The target is an archaeal DUF2551 domain-containing protein.

Target sequence: MEPLRLRIKRRLEVYLELDIDGIRKFVINILLELKKVTVDMLYREINKKFKVSYSAVASTLGYIHSKLGILHAFKESYKTPTVYSLKEEYVDLIKSALVNKKPISIS

Starting nanobody, numbered sequentially along the chain: EVQLVESGGGLVQPGGSLRLSCAASGGDSSLNYVGWFRQAPGKEREFVAAIKVSKGLTAYADSVKGRFTISADNSKNTAYLQMNSLKPEDTAVYYCAKFSELNYVDWGQGTLVTVSS

Predicted complex (target, then binder):
């Protein structure tokens, strides 16, 4: 596996290992389903099942983009919202991470 | 801005015990989600344990389950990792992390644990 791809795999694993409430997995599934999202779109989708603030959703997209490194971000102008999409080269990695059982035990 | 300070690391013999502390201060220092990670020399950082304090929900890596216990004391803004039955394989720098349900991770600077005869 390429060094960058291995680093991204490890970051995604950490992100999902901290998913005590299931909400992080839910977010990643939304990104897989919608292909392209804005903060507004993700906020609406998350709030169908979880109650989160708009600012928390904006922070989450920024984190997934800059820290996990699995999103493209595109902004047509400073007046338009940023559009995020999954990097196609990592979609298989992301799907695999969602299916794998974690070594974490809940007690 | 929150600051996390780990303490309690040291040298211990195999089979021994240590209790690590993670004290939060500044900014939003309340602890609701806390995790512990470790990084051995030449290896990637790995997950050890996490707790959602308000619900008492815990999660452990398989390699430490039954030996390590995570807990927190919100009156002191401090989380703990009780490490029992220590093995040489547990030798690492241990990091605490404060996180939220969605993202946001603040890392501590780490405390060294060495398990050696």
């Amino acid at each position: 596996m390429e060094p960058l791809r291995l680093r991204i795999k490890r970051r995604l694993e950490v992100y999902l290992e901290l998913d005590i409430d299931g909400i992080r997995k839910f977010v990643i599934n939304i990104l897989l389903e919608l292909k392209k999202v804005t903060v507004d779109m993700l906020y609406r989708e998350i709030n169908k099942k979880f109650k989160v603030s708009y600012s928390a959703v904006a922070s989450t997209l920024g984190y997934i983009h800059s820290k996990l490194g699995i999103l493209h971000a595109f902004k047509e102008s400073y007046k338009t919202p940023t559009v995020y999409s999954l990097k196609e080269e990592y979609v298989d990695l992301i799907k695999s991470a969602l299916v794998n059982k974690k070594p974490i035990s809940i007690s | 801005e929150v600051q996390l300070v780990e303490s309690g690391g040291g040298l211990v013999q195999p089979g021994g015990s240590l209790r690590l502390s993670c004290a939060a201060s500044g900014g939003d220092s309340s602890l609701n989600y806390v995790g512990w990670f470790r990084q051995a020399p030449g290896k990637e950082r790995e997950f050890v344990a996490a707790i959602k304090v308000s619900k008492g929900l815990t999660a452990y890596a398989d390699s430490v389950k039954g030996r390590f216990t995570i807990s927190a004391d919100n009156s002191k803004n401090t989380a703990y990792l009780q490490m029992n039955s220590l093995k040489p394989e547990d030798t690492a720098v241990y990091y605490c992390a404060k996180f939220s349900e969605l993202n946001y991770v603040d890392w501590g600077q780490g405390t060294l644990v060495t398990v050696s005869s």

All structures and outcomes below are a model's predictions, and none has been checked by experiment.

## Trial 1

Three replacements were made in the nanobody's CDR3: phenylalanine 99 to tyrosine, glutamate 101 to glycine and asparagine 103 to threonine. Phe99 had packed on target Leu18 and Ile20, Glu101 on target Ile23, and Asn103 had hydrogen-bonded to target Arg24, Ser59 and Thr60. The calculation disfavored the variant and found no reliable pose. A more flexible loop with altered hydrogen bonding may have been responsible.

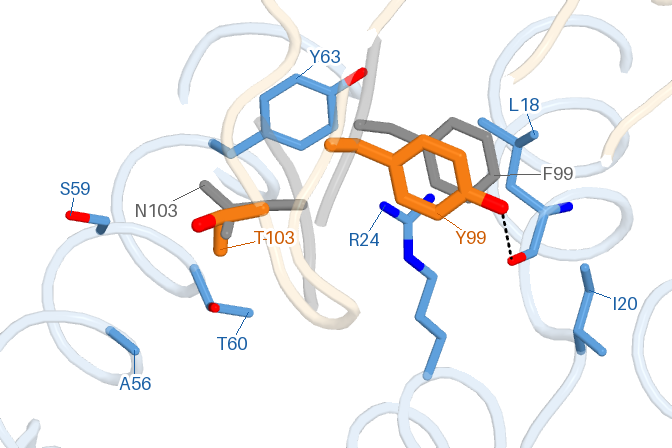
Asparagine 103 to threonine and phenylalanine 99 to tyrosine, with old side chains gray, new ones orange, and target residues including Leu18, Ile20 and Thr60 blue. Here and below, any dashes link polar atoms that lie close in one sampled model; the discussion ignores those that don't recur across predictions.

## Trial 2

This trial changed tyrosine 33 to glutamate in CDR1 and phenylalanine 99 to tryptophan. Tyr33 had hydrogen-bonded to target Asp21, while Phe99 lay against target Leu18 and Ile20. The result was inferior by the score, with an uncertain placement. Glutamate may have repelled Asp21, or tryptophan may have been too bulky.

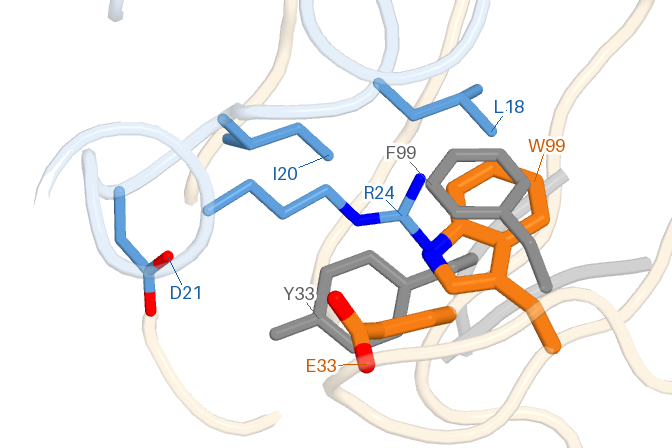
Phenylalanine 99 to tryptophan and tyrosine 33 to glutamate, near target Leu18, Ile20 and Asp21.

## Trial 3

The replacements were isoleucine 51 to leucine in CDR2 and tyrosine 104 to leucine in CDR3. The old residues had only grazed target Ile20 and Tyr63, respectively. Favored by the calculation, this design became the parent. Leu51 still brushed Ile20, and Leu104 lightly touched target Leu18, Arg24 and Tyr63. Such faint contacts did not explain the gain.

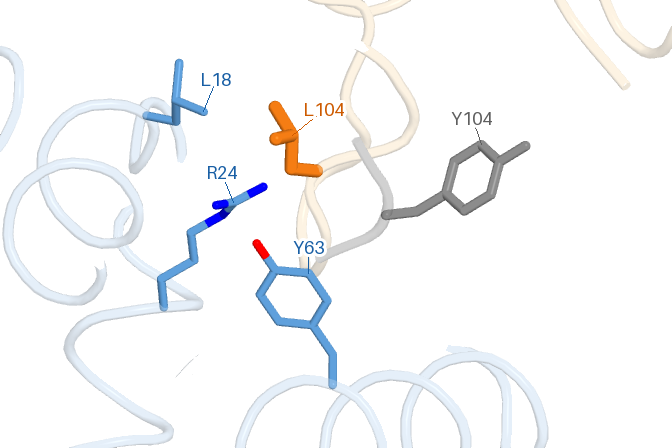
Tyrosine 104 to leucine, with target Leu18, Arg24 and Tyr63.

## Trial 4

Leucine 51 to glutamine and alanine 59 to serine, both in CDR2, accompanied phenylalanine 99 to isoleucine. Leu51 had skimmed target Ile20, Ala59 had packed on target Ile104, and Phe99 on target Leu18 and Ile20. The variant was superior by the score, and all three replacements were carried forward.

The nanobody shifted on the target. Gln51 grazed target Ile106, while the new Ser59 packed on it and hydrogen-bonded to the backbone of target Ser105. Ile99 kept only the Ile20 contact. Elsewhere, binder Lys52 reached Ile106 and Glu101 gained hydrogen bonds to target Ser53, as Tyr33 lost its bond to Asp21. The new seating probably underlay the gain, though this trial could not assign it to one replacement.

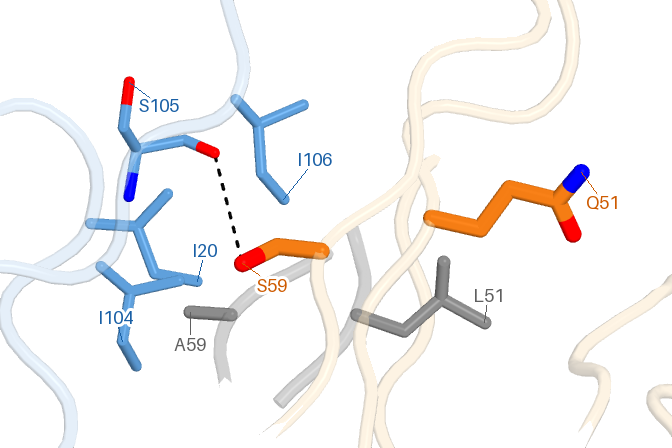
Alanine 59 to serine and leucine 51 to glutamine, near target Ile20, Ile104, Ser105 and Ile106.

## Trial 5

A single replacement, isoleucine 99 to phenylalanine, restored the original residue where Ile99 had packed on target Ile20. It was disfavored by the calculation, and Ile99 stayed.

The ring regained target Leu18 and the pose moved again. Earlier contacts returned, including the bond from Tyr33 to target Asp21, but binder Phe47 left target Ile104 and Lys52 left target Ile106. Position 99 therefore seemed to steer the whole pose, with isoleucine permitting the better one despite touching less.

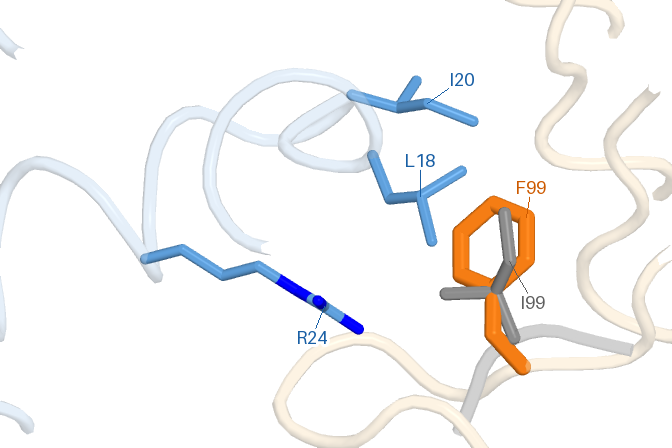
Isoleucine 99 to phenylalanine near target Leu18, Ile20 and Arg24, with the old binder overlaid on the new pose.

## Trial 6

This trial combined leucine 57 to asparagine in CDR2 with leucine 102 to isoleucine and asparagine 103 to tyrosine in CDR3. Leu57 had rested on target Ile106 and Ser107. Leu102 had sat among target Ile23, Ile46, Val52, Ala56 and Val57, and Asn103 had hydrogen-bonded to the backbone of target Ile20. The variant was far inferior by the score and had no dependable pose. Isoleucine, which branches closer to the backbone, may have fitted the hydrophobic pocket poorly, and tyrosine could hardly have copied the short amide's bond.

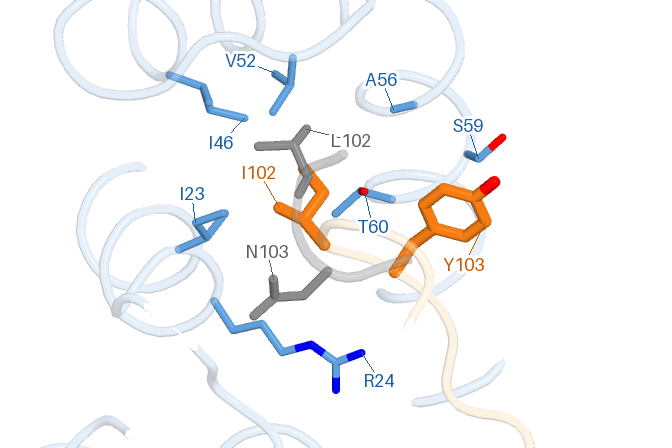
Leucine 102 to isoleucine and asparagine 103 to tyrosine, with target Ile23, Arg24, Ile46, Val52 and Ala56.

## Trial 7

The replacements were tyrosine 33 to phenylalanine, leucine 57 to isoleucine and isoleucine 99 to aspartate. Tyr33 and Leu57 had both touched target Ile106, and Ile99 had touched target Ile20. The calculation strongly disfavored the combination and could not place it with confidence. A charge beside hydrophobic Ile20 was the likeliest problem, although it was not tested alone.

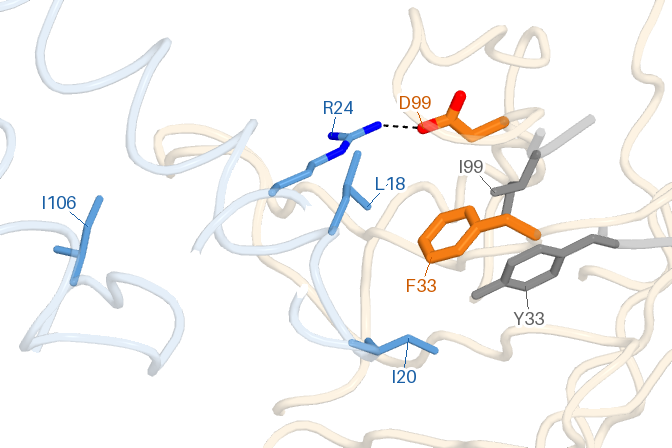
Tyrosine 33 to phenylalanine and isoleucine 99 to aspartate, near target Leu18, Ile20 and Ile106.

## Trial 8

The only replacement was glutamate 101 to glutamine. Glu101 had packed on target Val52, Ser53 and Ala56 and hydrogen-bonded to the side chain and backbone of Ser53. The variant was about level by the score, so the parent was retained. Gln101 preserved those hydrogen bonds, suggesting that reach and polarity mattered here more than charge.

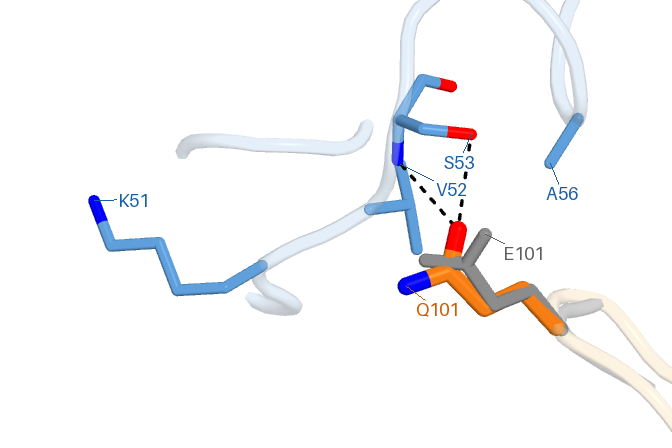
Glutamate 101 to glutamine, beside target Val52, Ser53 and Ala56.

## Trial 9

Serine 59 to aspartate was combined with glutamate 101 to valine and asparagine 103 to tyrosine. The old side chains had hydrogen-bonded to target Ser105, Ser53 and Ile20, respectively. This design was heavily disfavored by the calculation, and no clear pose emerged. Valine could not supply glutamate's hydrogen bonds, and the charged aspartate or large tyrosine may have added strain.

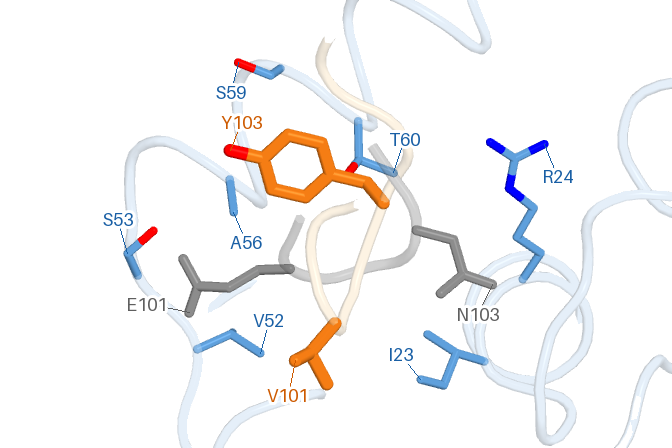
Asparagine 103 to tyrosine and glutamate 101 to valine, overlaid on the earlier pose near target Ile23, Arg24 and Ser53.

## Trial 10

CDR3 received glutamate 101 to glycine, asparagine 103 to threonine and leucine 104 to phenylalanine. Glu101 had bonded to target Ser53, Asn103 to target Ile20 and Arg24, and Leu104 had packed on target Ala56 and Ser59. By the score, the variant was much inferior, and its position was unresolved. As in trial 1, removing the glutamate and asparagine together may have unsettled the loop.

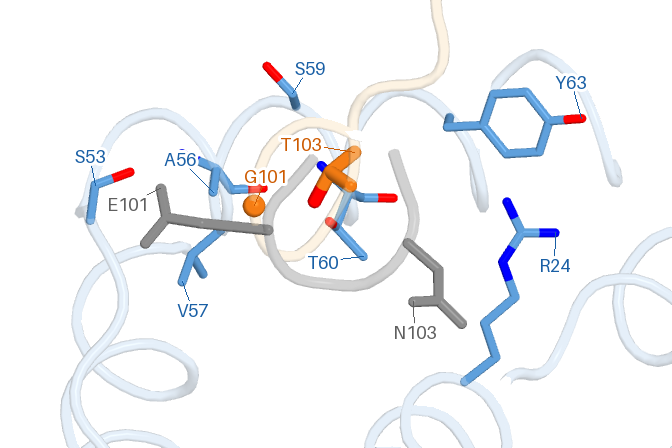
Asparagine 103 to threonine and glutamate 101 to glycine, overlaid on the earlier pose near target Arg24, Ser53 and Ala56.

## Trial 11

This trial paired serine 59 to tyrosine with asparagine 103 to methionine. Binder Ser59 had lain against target Ser105 and Ile106, and Asn103 against target Ile20 and Arg24. The calculation disfavored the pair by a wide margin, giving no trustworthy pose. Tyrosine may have crowded the target's C-terminal stretch, while methionine lacked the amide that had bonded to Ile20.

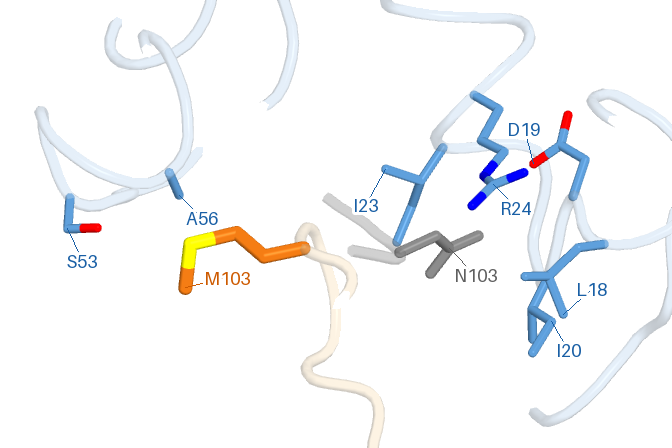
Asparagine 103 to methionine, overlaid on the earlier pose near target Ile20, Ile23 and Arg24.

## Trial 12

The replacements were glutamate 101 to aspartate, leucine 102 to lysine and leucine 104 to alanine. Glu101 had reached target Ser53, Leu102 had occupied the pocket around target Ile23 and Val52, and Leu104 had covered target Ala56 and Ser59. The outcome was greatly inferior by the score, without a settled pose. Burying lysine's charge would probably be costly, and the two shortened side chains may have fallen short of their partners.

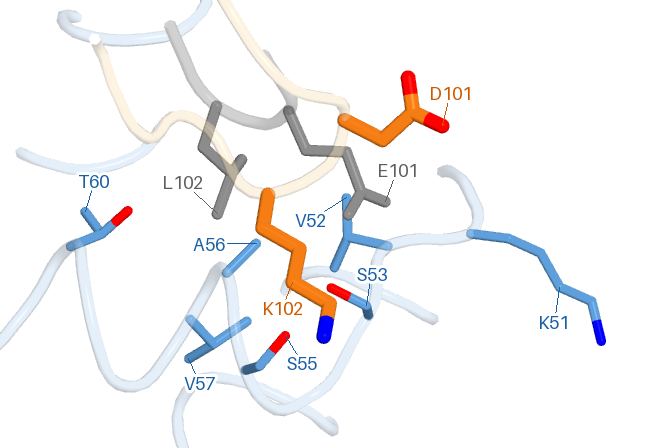
Leucine 102 to lysine and glutamate 101 to aspartate, overlaid on the earlier pose near target Val52, Ser53, Ala56 and Val57.

## Trial 13

Serine 59 to alanine was tried alone. The serine had packed on target Ile106 and hydrogen-bonded to the backbone of target Ser105. The calculation favored alanine, which passed into the new parent.

Ala59 kept the packing without the hydrogen bond, and binder Asn103 gained contact with target Ile23. Perhaps the bond had not repaid the cost of taking a hydroxyl out of water beside Ile106. The serine was thus unlikely to have driven the gain in trial 4.

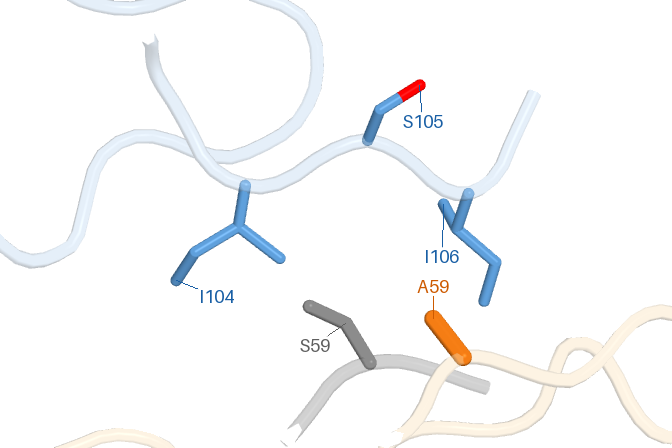
Serine 59 to alanine, with target Ile104, Ser105 and Ile106.

## Trial 14

Alanine 59 to valine came with glutamate 101 to valine and leucine 104 to lysine. Ala59 had touched target Ile106, Glu101 had bonded to target Ser53, and Leu104 had packed on target Ala56 and Ser59. The variant was sharply disfavored by the calculation and could not be reliably positioned. Lost bonds to Ser53, extra bulk at 59 and a charge at 104 could each have contributed.

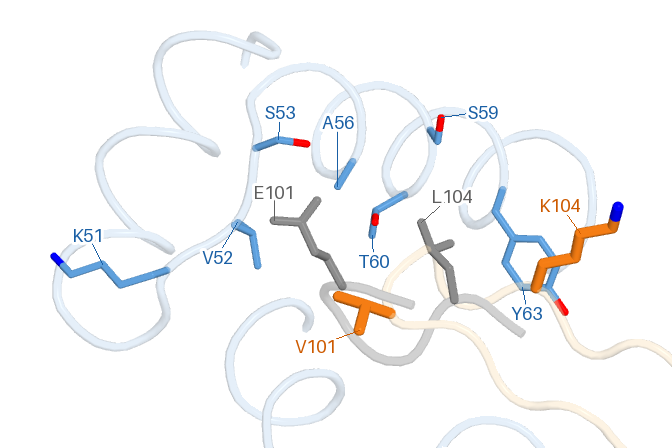
Glutamate 101 to valine and leucine 104 to lysine, near target Ser53, Ala56 and Ser59.

## Trial 15

This trial joined isoleucine 99 to phenylalanine with glutamate 101 to glutamine. Ile99 now only grazed target Ile20, while Glu101 bonded to target Ser53. The pair proved far inferior by the score.

The pose shifted, with Phe99 on target Leu18 and Gln101 leaving Ser53 for target Asp21, Ile23 and Arg24. Binder Tyr33 and Lys52 lost target Ile106, and Phe47 lost target Ile104. Given trials 5 and 8, phenylalanine was the likelier cause, though glutamine may have deepened the loss.

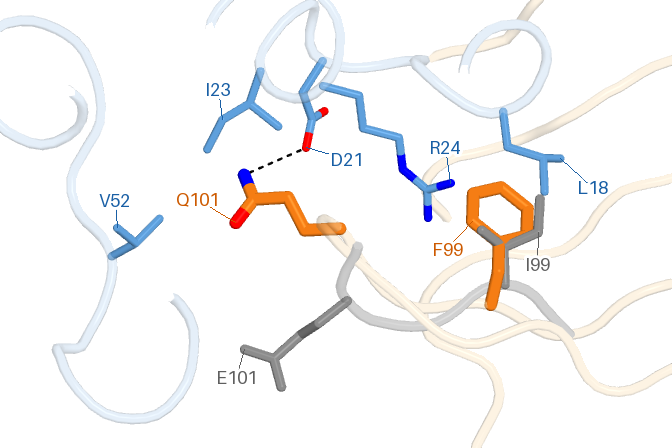
Glutamate 101 to glutamine and isoleucine 99 to phenylalanine near target Leu18, Asp21 and Arg24, with the old binder overlaid on the new pose.

## Trial 16

The replacements were tyrosine 33 to isoleucine, glutamine 51 to leucine and glutamate 101 to glutamine. Tyr33 had packed on target Ile106, Gln51 had brushed it, and Glu101 had bonded to target Ser53. The calculation rated the variant about equal to the parent, which was kept.

Ile33 barely reached target Ile20 and Ile106, Leu51 made no lasting contact, and Gln101 held on to Ser53. New packing of binder Ala50 on Ile106 and Glu44 on target Arg10 may have offset the lighter contacts.

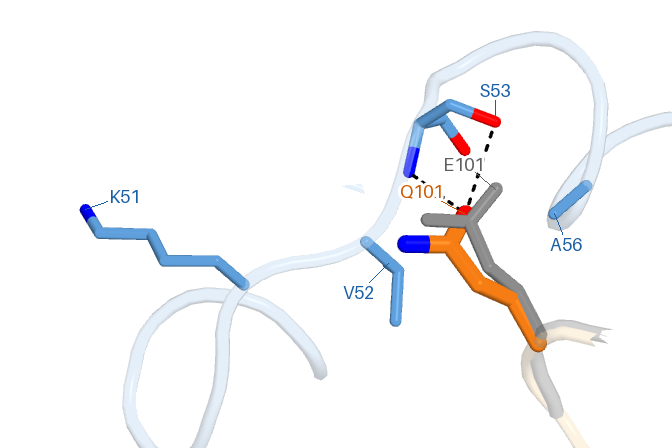
Glutamate 101 to glutamine, with target Lys51, Val52, Ser53 and Ala56.

## The resulting design

The best design came from trial 13 and carried isoleucine 51 to glutamine, phenylalanine 99 to isoleucine and tyrosine 104 to leucine. It was far superior to the start by the score, and its interface was predicted with moderate confidence.

Final sequence: EVQLVESGGGLVQPGGSLRLSCAASGGDSSLNYVGWFRQAPGKEREFVAAQKVSKGLTAYADSVKGRFTISADNSKNTAYLQMNSLKPEDTAVYYCAKISELNLVDWGQGTLVTVSS

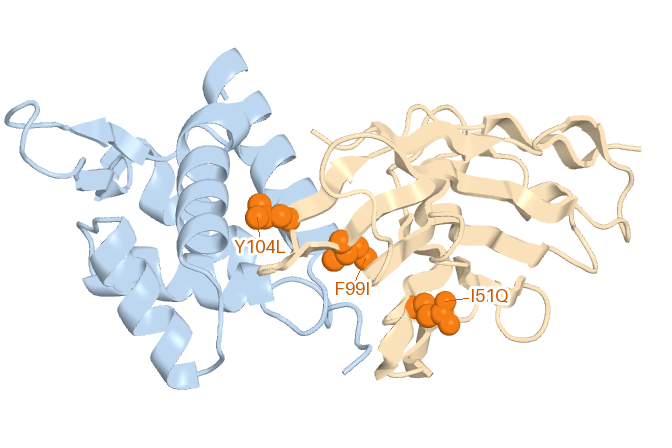
The whole final complex, with the target pale blue, the binder pale orange and side chains that differ from the start as orange spheres.

## What the predictions favored

The predictions favored a CDR3 with leucine at 102, in the hydrophobic pocket of target Ile23, Ile46, Phe50, Val52, Ala56 and Val57. Beside it, they favored glutamate or glutamine at 101 to bond with target Ser53, asparagine at 103 to bond with target Ile20 and Arg24, and leucine at 104 over target Ala56 and Ser59. Every variant that replaced Leu102 or Asn103 lost a reliable pose, although neither was changed alone.

A second patch gathered binder Tyr33, Lys52 and Ala59 around target Ile106, with Lys52 also forming a salt bridge to target Asp21. From the framework, Phe47 packed on target Ile104, and Phe37 and Trp107 on target Leu18. Positions 33 and 51 appeared to allow some variation.

Single replacements gave the clearest guidance: isoleucine over phenylalanine at 99, and alanine over serine at 59. On the weaker evidence of combined replacements, the predictions argued against charge at 99, 102 or 104, larger residues at 59, and short or nonpolar residues at 101.